The binder covers a surface of its target, an elongation factor G-binding protein C-terminal treble-clef zinc-finger domain-containing protein, that comprises a long loop, a neighbouring β-strand and one face of the C-terminal helix. It is a 72-residue minibinder that meets this surface mainly through its strands, their adjoining loops and its second helix.

Target sequence: MIPLTQSQIRHSFVNASKGDAGRAQLPDLDAIAWERLDLLGWQDARRPKLHYVSLELDDEIATIMLRGTERPPVKKLLCSWCQDIVDGIRAASFVAPLGGDSGRRGNTIGTAICADLRCSRNVRRAPSSFELRSEDPALLAHHREQKIAGLRERSARFVRAVRAG

Starting binder sequence: MEEVRRVAERTFREMRPGDSYWVEIYDADTDELLGAMFVDSADQEEEFFRFLDRIVEKTGVRNLRVRFKRVR

Predicted starting complex, target first:
Amino acid sequence: MIPLTQSQIRHSFVNASKGDAGRAQLPDLDAIAWERLDLLGWQDARRPKLHYVSLELDDEIATIMLRGTERPPVKKLLCSWCQDIVDGIRAASFVAPLGGDSGRRGNTIGTAICADLRCSRNVRRAPSSFELRSEDPALLAHHREQKIAGLRERSARFVRAVRAG
Amino acid sequence: MEEVRRVAERTFREMRPGDSYWVEIYDADTDELLGAMFVDSADQEEEFFRFLDRIVEKTGVRNLRVRFKRVR
Repeated sequence: MIPLTQSQIRHSFVNASKGDAGRAQLPDLDAIAWERLDLLGWQDARRPKLHYVSLELDDEIATIMLRGTERPPVKKLLCSWCQDIVDGIRAASFVAPLGGDSGRRGNTIGTAICADLRCSRNVRRAPSSFELRSEDPALLAHHREQKIAGLRERSARFVRAVRAG
Repeated sequence: MEEVRRVAERTFREMRPGDSYWVEIYDADTDELLGAMFVDSADQEEEFFRFLDRIVEKTGVRNLRVRFKRVR
């Protein structure tokens, strides 16, 4: 994805007040390998239950605020965006306020995604023999491209739902 | 799995433009959440069943229960 500035992120929130967008603690944007990302996800350093995801939608940037739940990690939970389980990284439940008046009325939508929010790294891992039994570089590249496309489509679909309220 | 298929096929058949669901898939024996997916098109029925297959593959759980929670 394109490199984002602090201002781009803070003006792109679809489900947070201007005050909450201004208070969001951002990661070190200069340390990010933007070319390897389909989405940027991070935890707020001051408010650990808050998490954020920024991604590109139709040539615009959209950012959502997520709240982690108190539920314990589940070993068998697949990420809704990757549609996979990654060893050592479990999916966790998050809740997003809906955008607009719906969110102001307290309506939310839940999701289950990689707890580390590093879905772009996780979809680029080498496939298991169950996923693809081949060493052909062209087949490996195609398989990876399909996983990346799925991640982009499913994450965008969810963010659109949050924005629409 | 017959109940899962029946519920899913009916839901996708009855979907209209603008309808959307948060779909949750559980282990029917333990009530643990195994996966979830957002659905906003009737065209996603094949994707839904592929996701169920992947859940079975990755978790080993074959006795599933689903819940379609309307978002819109």

All structures and binding outcomes described here come from computation, and none has been measured. At the outset, binder Leu34 and Ala36, in the second strand, use their backbones to hydrogen-bond with target Leu78 and Ser80. Binder Phe38 lies against target Ile109, Arg157 and Ala161, while the second helix covers target Leu78 and Gln83. Each mutant is made from, and compared with, the working design, meaning the best binder so far. Swaps always refer to binder residues.

Ile55→Val leaves predicted affinity about the same. This second-helix position rests on target Leu78 with either side chain, so the methyl group removed appears dispensable. The starting sequence remains the working design.

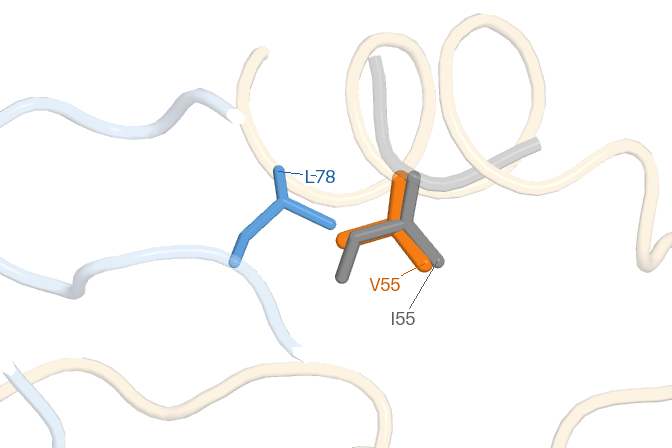
Ile55→Val beside target Leu78, with the old side chain in gray, the new one in orange and the target residue in blue. Here and below, any dashes link polar atoms that lie close in one sampled model; the description keeps to bonds found in a majority of the models.

Asp40→Glu/Phe51→Asp/Glu57→Gly is a much poorer predicted binder. Glu40 preserves its loop's salt bridge to target Arg157, and position 57 only grazes target Phe130 before and after. Asp51, however, gives up the phenyl ring's packing against target Leu78 and Gln83, and the hydrogen bond from binder Ala36 to target Ser80 disappears. A charge in place of that ring is a plausible cause, although glycine may also weaken the helix.

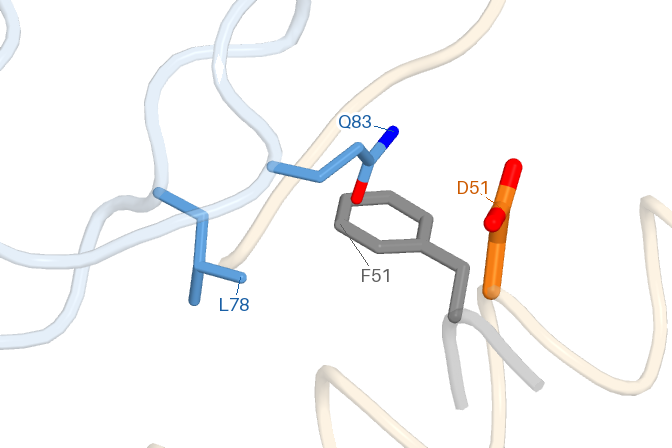
Phe51→Asp with target Leu78 and Gln83.

With Ala36→Ile, predicted affinity rises. The backbone hydrogen bond to target Ser80 persists, and the larger side chain now reaches Gly110, Thr111 and Ala112 on the target strand. Isoleucine suits a β-strand and probably fills space that alanine leaves empty. This mutant becomes the working design.

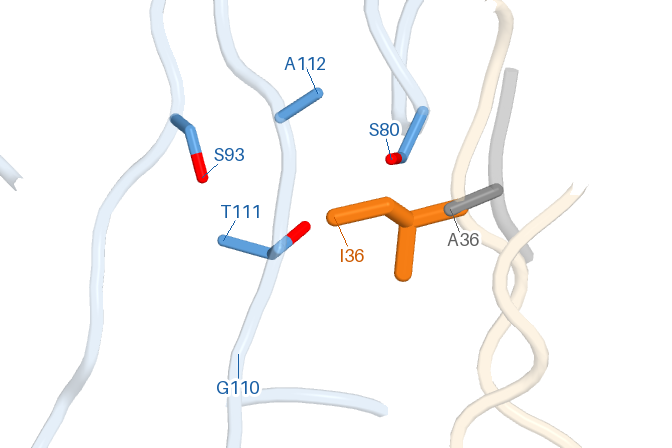
Ala36→Ile with target Ser80, Ser93, Gly110, Thr111 and Ala112.

Ile55→Phe is expected to hurt greatly. Isoleucine sits against target Leu78, but the mutant cannot be placed reliably on the target, so its contacts are unknown. Since valine is tolerated, the aromatic ring may simply be too bulky.

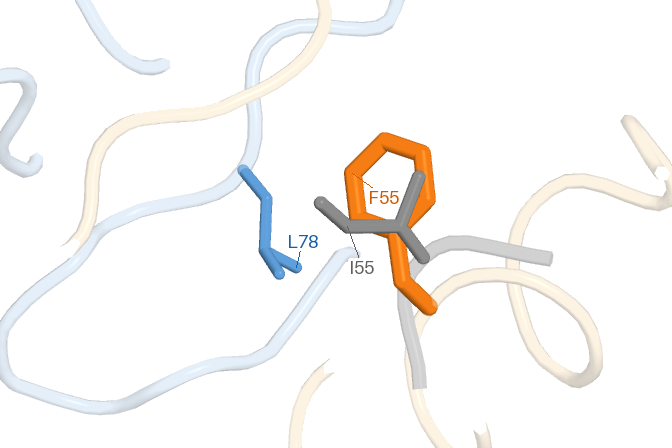
Ile55→Phe with target Leu78.

Phe38→Tyr is computed to be roughly neutral. Either ring extends from the second strand onto target Ile109, Arg157 and Ala161, suggesting that the hydroxyl is accommodated but adds little. The working design keeps phenylalanine.

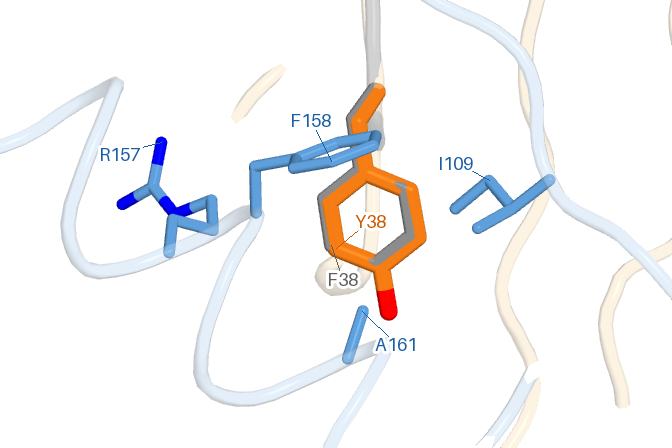
Phe38→Tyr with target Ile109, Arg157, Phe158 and Ala161.

For Ile36→Tyr/Gln44→Arg/Lys58→Trp, predicted affinity falls sharply. Tyr36 touches the same target residues as isoleucine. At loop position 44, a hydrogen bond to target Arg157 gives way to a close approach of like charges, albeit with a salt bridge to target Glu153, and binder Asp40 loses its bridge to that arginine. Trp58 trades salt bridges with target Asp84 and Glu131 for wider packing on the long loop. Repulsion and crowding may both contribute.

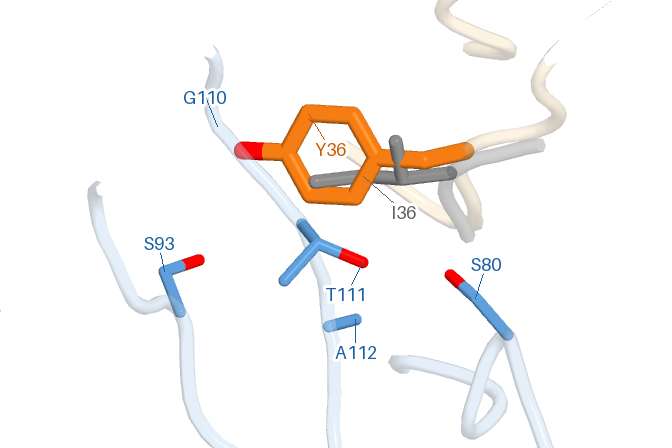
Ile36→Tyr with target Ser80, Ser93, Gly110, Thr111 and Ala112.

Tyr26→Ser/Gly35→Leu/Phe38→Glu is computed to be highly unfavorable, and no dependable bound arrangement emerges. In the working design, Tyr26 in the first strand hydrogen-bonds to target Arg71, Gly35 skims target Leu77 and Leu78, and Phe38 covers a largely nonpolar patch. Losing that ring or adding bulk beside the target loop could each be disruptive, but their effects cannot be separated.

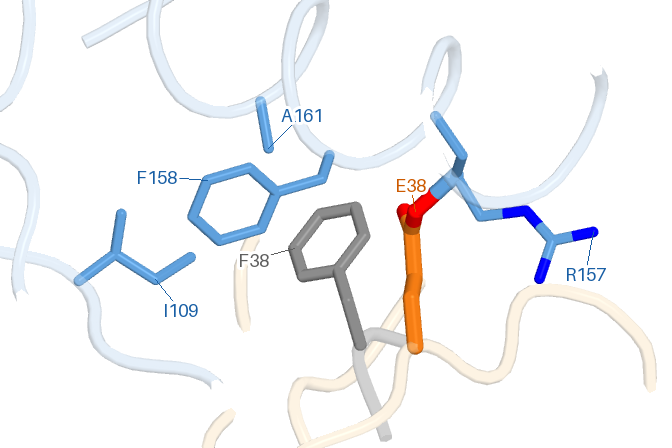
Phe38→Glu with target Ile109, Arg157, Phe158 and Ala161.

Trp22→Asn/Tyr26→Trp/Asp40→Tyr makes a far poorer predicted binder. In the first strand, Asn22 gives up tryptophan's contact with target Ile109 but hydrogen-bonds to the backbone of target Gly110, while Trp26 loses the bond to target Arg71. Tyr40 still lies against target Arg157 but cannot form a salt bridge, and binder Phe38 also loses hold of that arginine. Weaker engagement of the target helix may account for part of the decline.

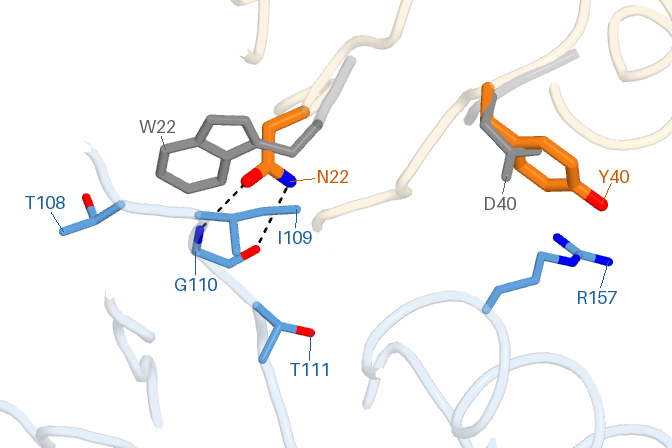
Trp22→Asn/Asp40→Tyr with target Thr108, Ile109, Gly110, Thr111 and Arg157.

Phe38→Tyr/Glu47→Ile/Ile55→Val has little effect on predicted affinity. Tyr38 and Val55 retain their predecessors' partners, as each does alone. Glu47, in the second helix, only brushes target Arg154, and isoleucine makes no lasting contact, so the charge here seems inessential. None of these swaps is carried forward.

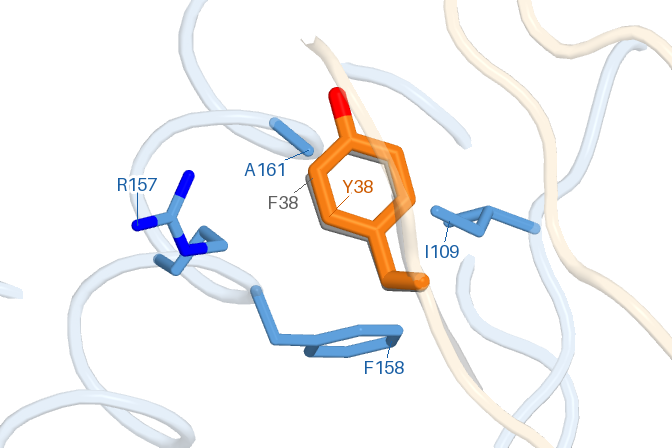
Phe38→Tyr with target Ile109, Arg157, Phe158 and Ala161.

Trp22→Asn/Arg54→Leu/Lys58→His is a better predicted binder. Asn22 again exchanges tryptophan's packing for a hydrogen bond to the backbone of target Gly110. In the second helix, Leu54 rests on target Gln83 and Ile85, replacing arginine's hydrogen bond to the Gln83 backbone and its salt bridge to target Asp84. His58 relinquishes the bridges to target Asp84 and Glu131, but settles against target Lys76, Leu78 and Ile85 and hydrogen-bonds to the backbones of target Lys75 and Ile85. Close packing and backbone recognition may suit this loop better than exposed ion pairs, although no single swap can be credited. All three enter the working design.

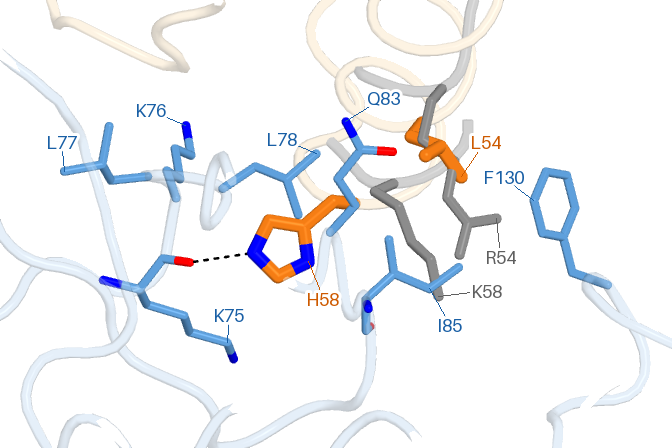
Arg54→Leu/Lys58→His with target residues including Lys75, Lys76, Leu78, Gln83 and Ile85.

Arg67→Glu is expected to make little difference. Neither side chain at this third-strand position holds a contact with the target, which probably explains why charge reversal is tolerated. Arginine stays.

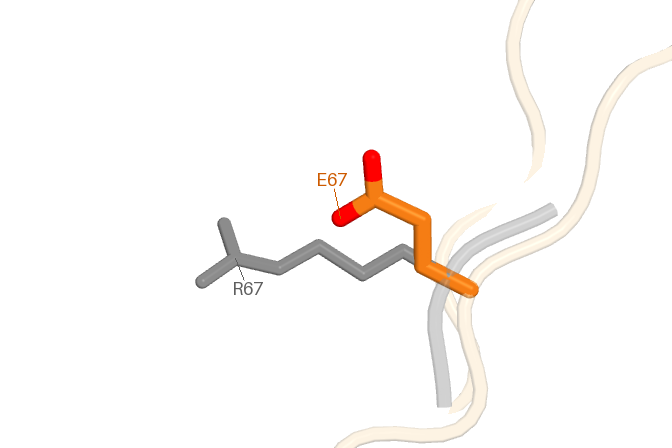
Arg67→Glu, with no target residue near enough to be drawn.

With Glu47→Leu/Phe51→Tyr/Leu54→Gln, predicted affinity falls steeply. Position 47 remains at the fringe of the target helix. Tyr51 keeps the ring's contacts with target Leu78 and Gln83 and adds a hydrogen bond to the Leu78 backbone, whereas Gln54 largely loses leucine's packing on target Gln83 and Ile85. Binder Phe38 also parts from target Arg157. The lost packing may outweigh the new hydrogen bond, which must itself repay the cost of stripping water from a hydroxyl.

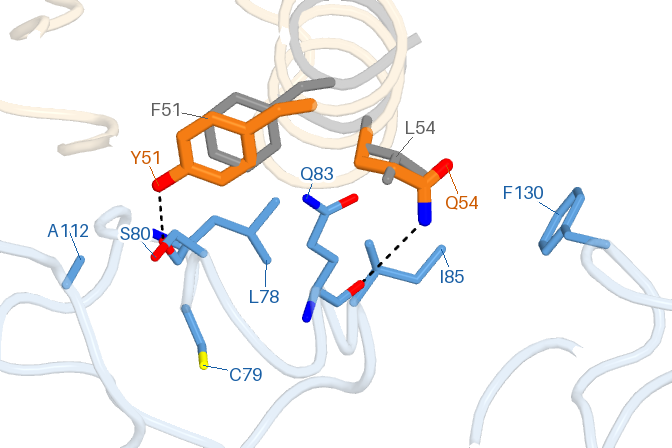
Phe51→Tyr/Leu54→Gln with target residues including Leu78, Ser80, Gln83 and Ile85.

Glu57→Leu gives a comparable predicted binder. This second-helix side chain shifts from target Phe130 to target Ile85, apparently an even exchange, and the working design keeps glutamate.

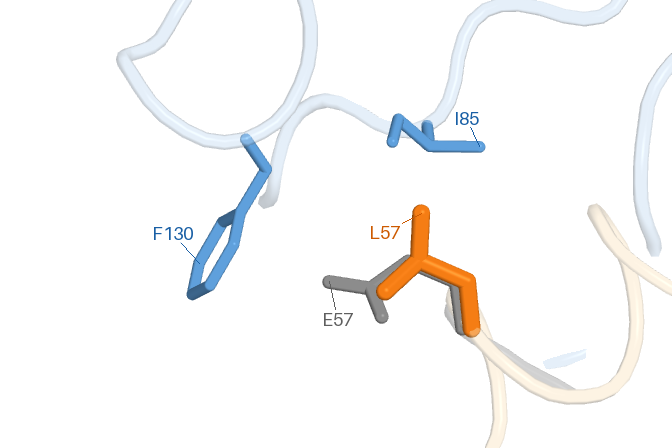
Glu57→Leu with target Ile85 and Phe130.

Ile36→Thr/Leu54→Gly/Arg72→Tyr is expected to hurt substantially. Thr36 stays against target Thr111 and hydrogen-bonds to the backbone of target Ala112, but loses the packing on that alanine and the bond to target Ser80. Gly54 has no side chain to cover target Gln83 and Ile85, and Tyr72, at the binder's end, drops a hydrogen bond to the backbone of target Gly165. Several parts of the interface loosen together, so the cost may be shared.

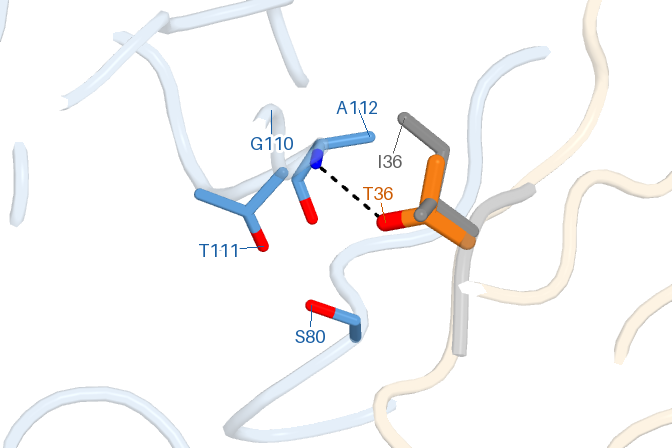
Ile36→Thr with target Ser80, Gly110, Thr111 and Ala112.

Ile55→Val, now alongside binder Leu54 and His58, again leaves predicted affinity essentially unchanged. Valine only grazes target Leu78 here, perhaps at little cost because binder Phe51 and His58 also cover it. Isoleucine is retained.

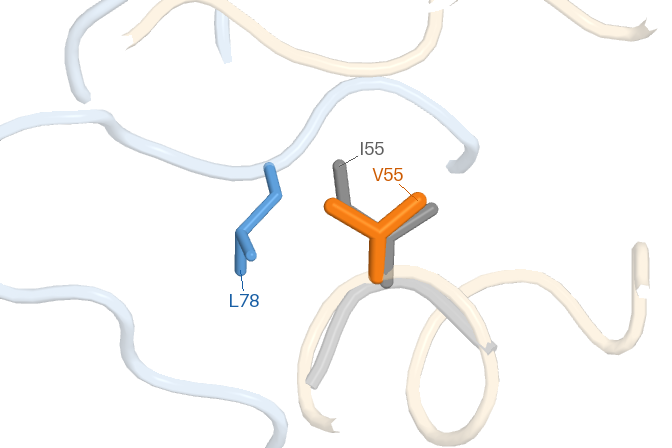
Ile55→Val with target Leu78.

Glu47→Trp is computed to be strongly unfavorable. Glutamate lightly touches target Arg154 and Arg157, whereas tryptophan lies against target Glu153. Elsewhere, binder Glu32 and Asp40 lose their packing on target Lys76 and Arg157, respectively, and binder His58 loses its bond to target Lys75. Because an earlier mutant tolerates isoleucine here, the likelier cause is a bulky ring shifting the binder, rather than the missing charge.

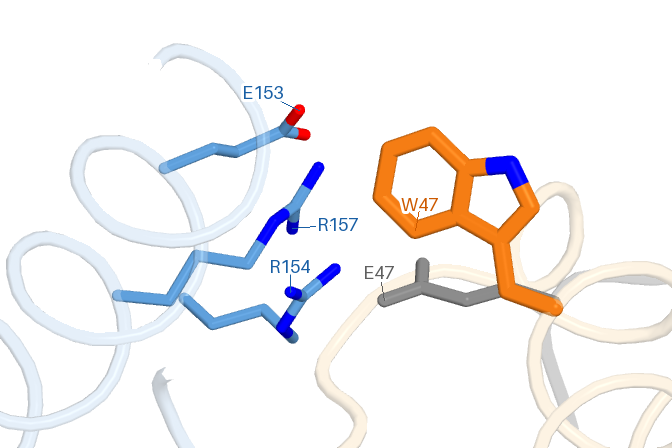
Glu47→Trp with target Glu153, Arg154 and Arg157.

Met37→Leu is expected neither to help nor to hurt appreciably. Methionine at this second-strand position has no persistent target contact, and leucine scarcely reaches target Gln83. The swap is not kept.

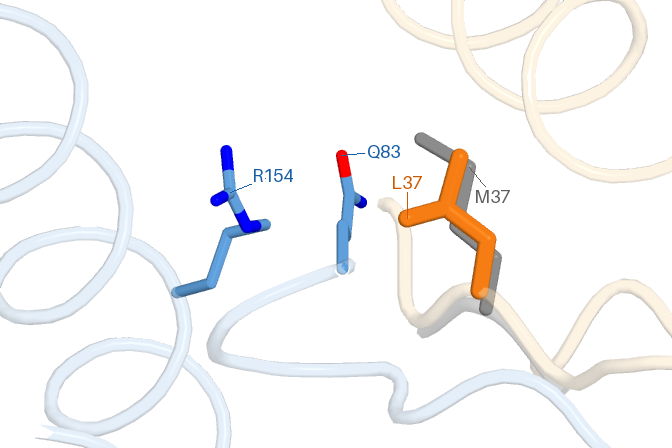
Met37→Leu with target Gln83 and Arg154.

Asp43→Glu is computed to be about neutral. The loop residue keeps its charge and finds no stable partner on the target at either length, and the working design stands.

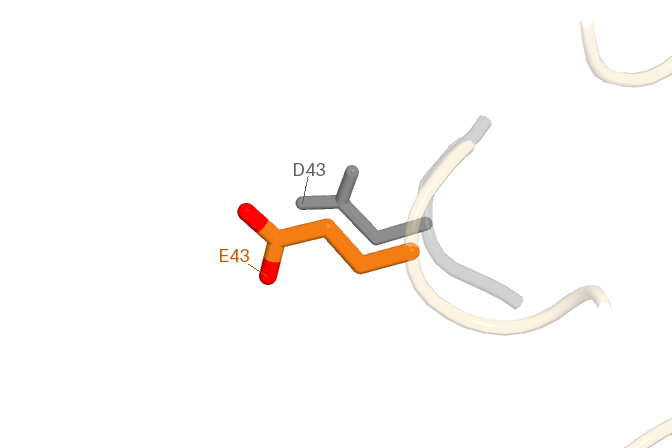
Asp43→Glu, with no target residue close enough to show.

The best design overall carries Trp22→Asn/Ala36→Ile/Arg54→Leu/Lys58→His. It is a far better predicted binder than the starting sequence, and its interface is modelled with confidence.

Final binder sequence: MEEVRRVAERTFREMRPGDSYNVEIYDADTDELLGIMFVDSADQEEEFFRFLDLIVEHTGVRNLRVRFKRVR

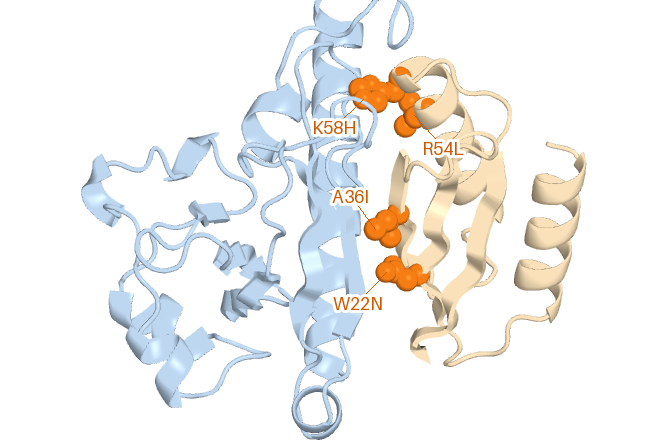
The whole final complex, with the target in pale blue, the binder in pale orange and the side chains that differ from the start as orange spheres.

Against this target, the predictions favor a binder strand that hydrogen-bonds through its backbone to target Leu78 and Ser80 and presents isoleucine at position 36 to target Thr111 and Ala112, the only gain traced to a single swap. They also favor phenylalanine or tyrosine at binder position 38, over target Ile109, Arg157 and Ala161, and are consistent with keeping an acidic residue at position 40 to pair with that arginine. Along the target's long loop, the preferred binder helix offers Phe51, Leu54, isoleucine or valine at 55, and His58, combining nonpolar packing with hydrogen bonds to the target backbone. Leu54 and His58 earn their support as a set with binder Asn22, which bonds to target Gly110.

The predictions disfavor large aromatic side chains at binder positions 47 and 55, specifically tryptophan and phenylalanine, respectively. Less certainly, since the evidence comes from combined swaps, they argue against acidic residues at 38 or 51, a positive charge beside target Arg157, tyrosine or threonine at 36, and glutamine or glycine at 54. The swaps tried at binder positions 37, 43, 57 and 67 are tolerated but bring no predicted gain.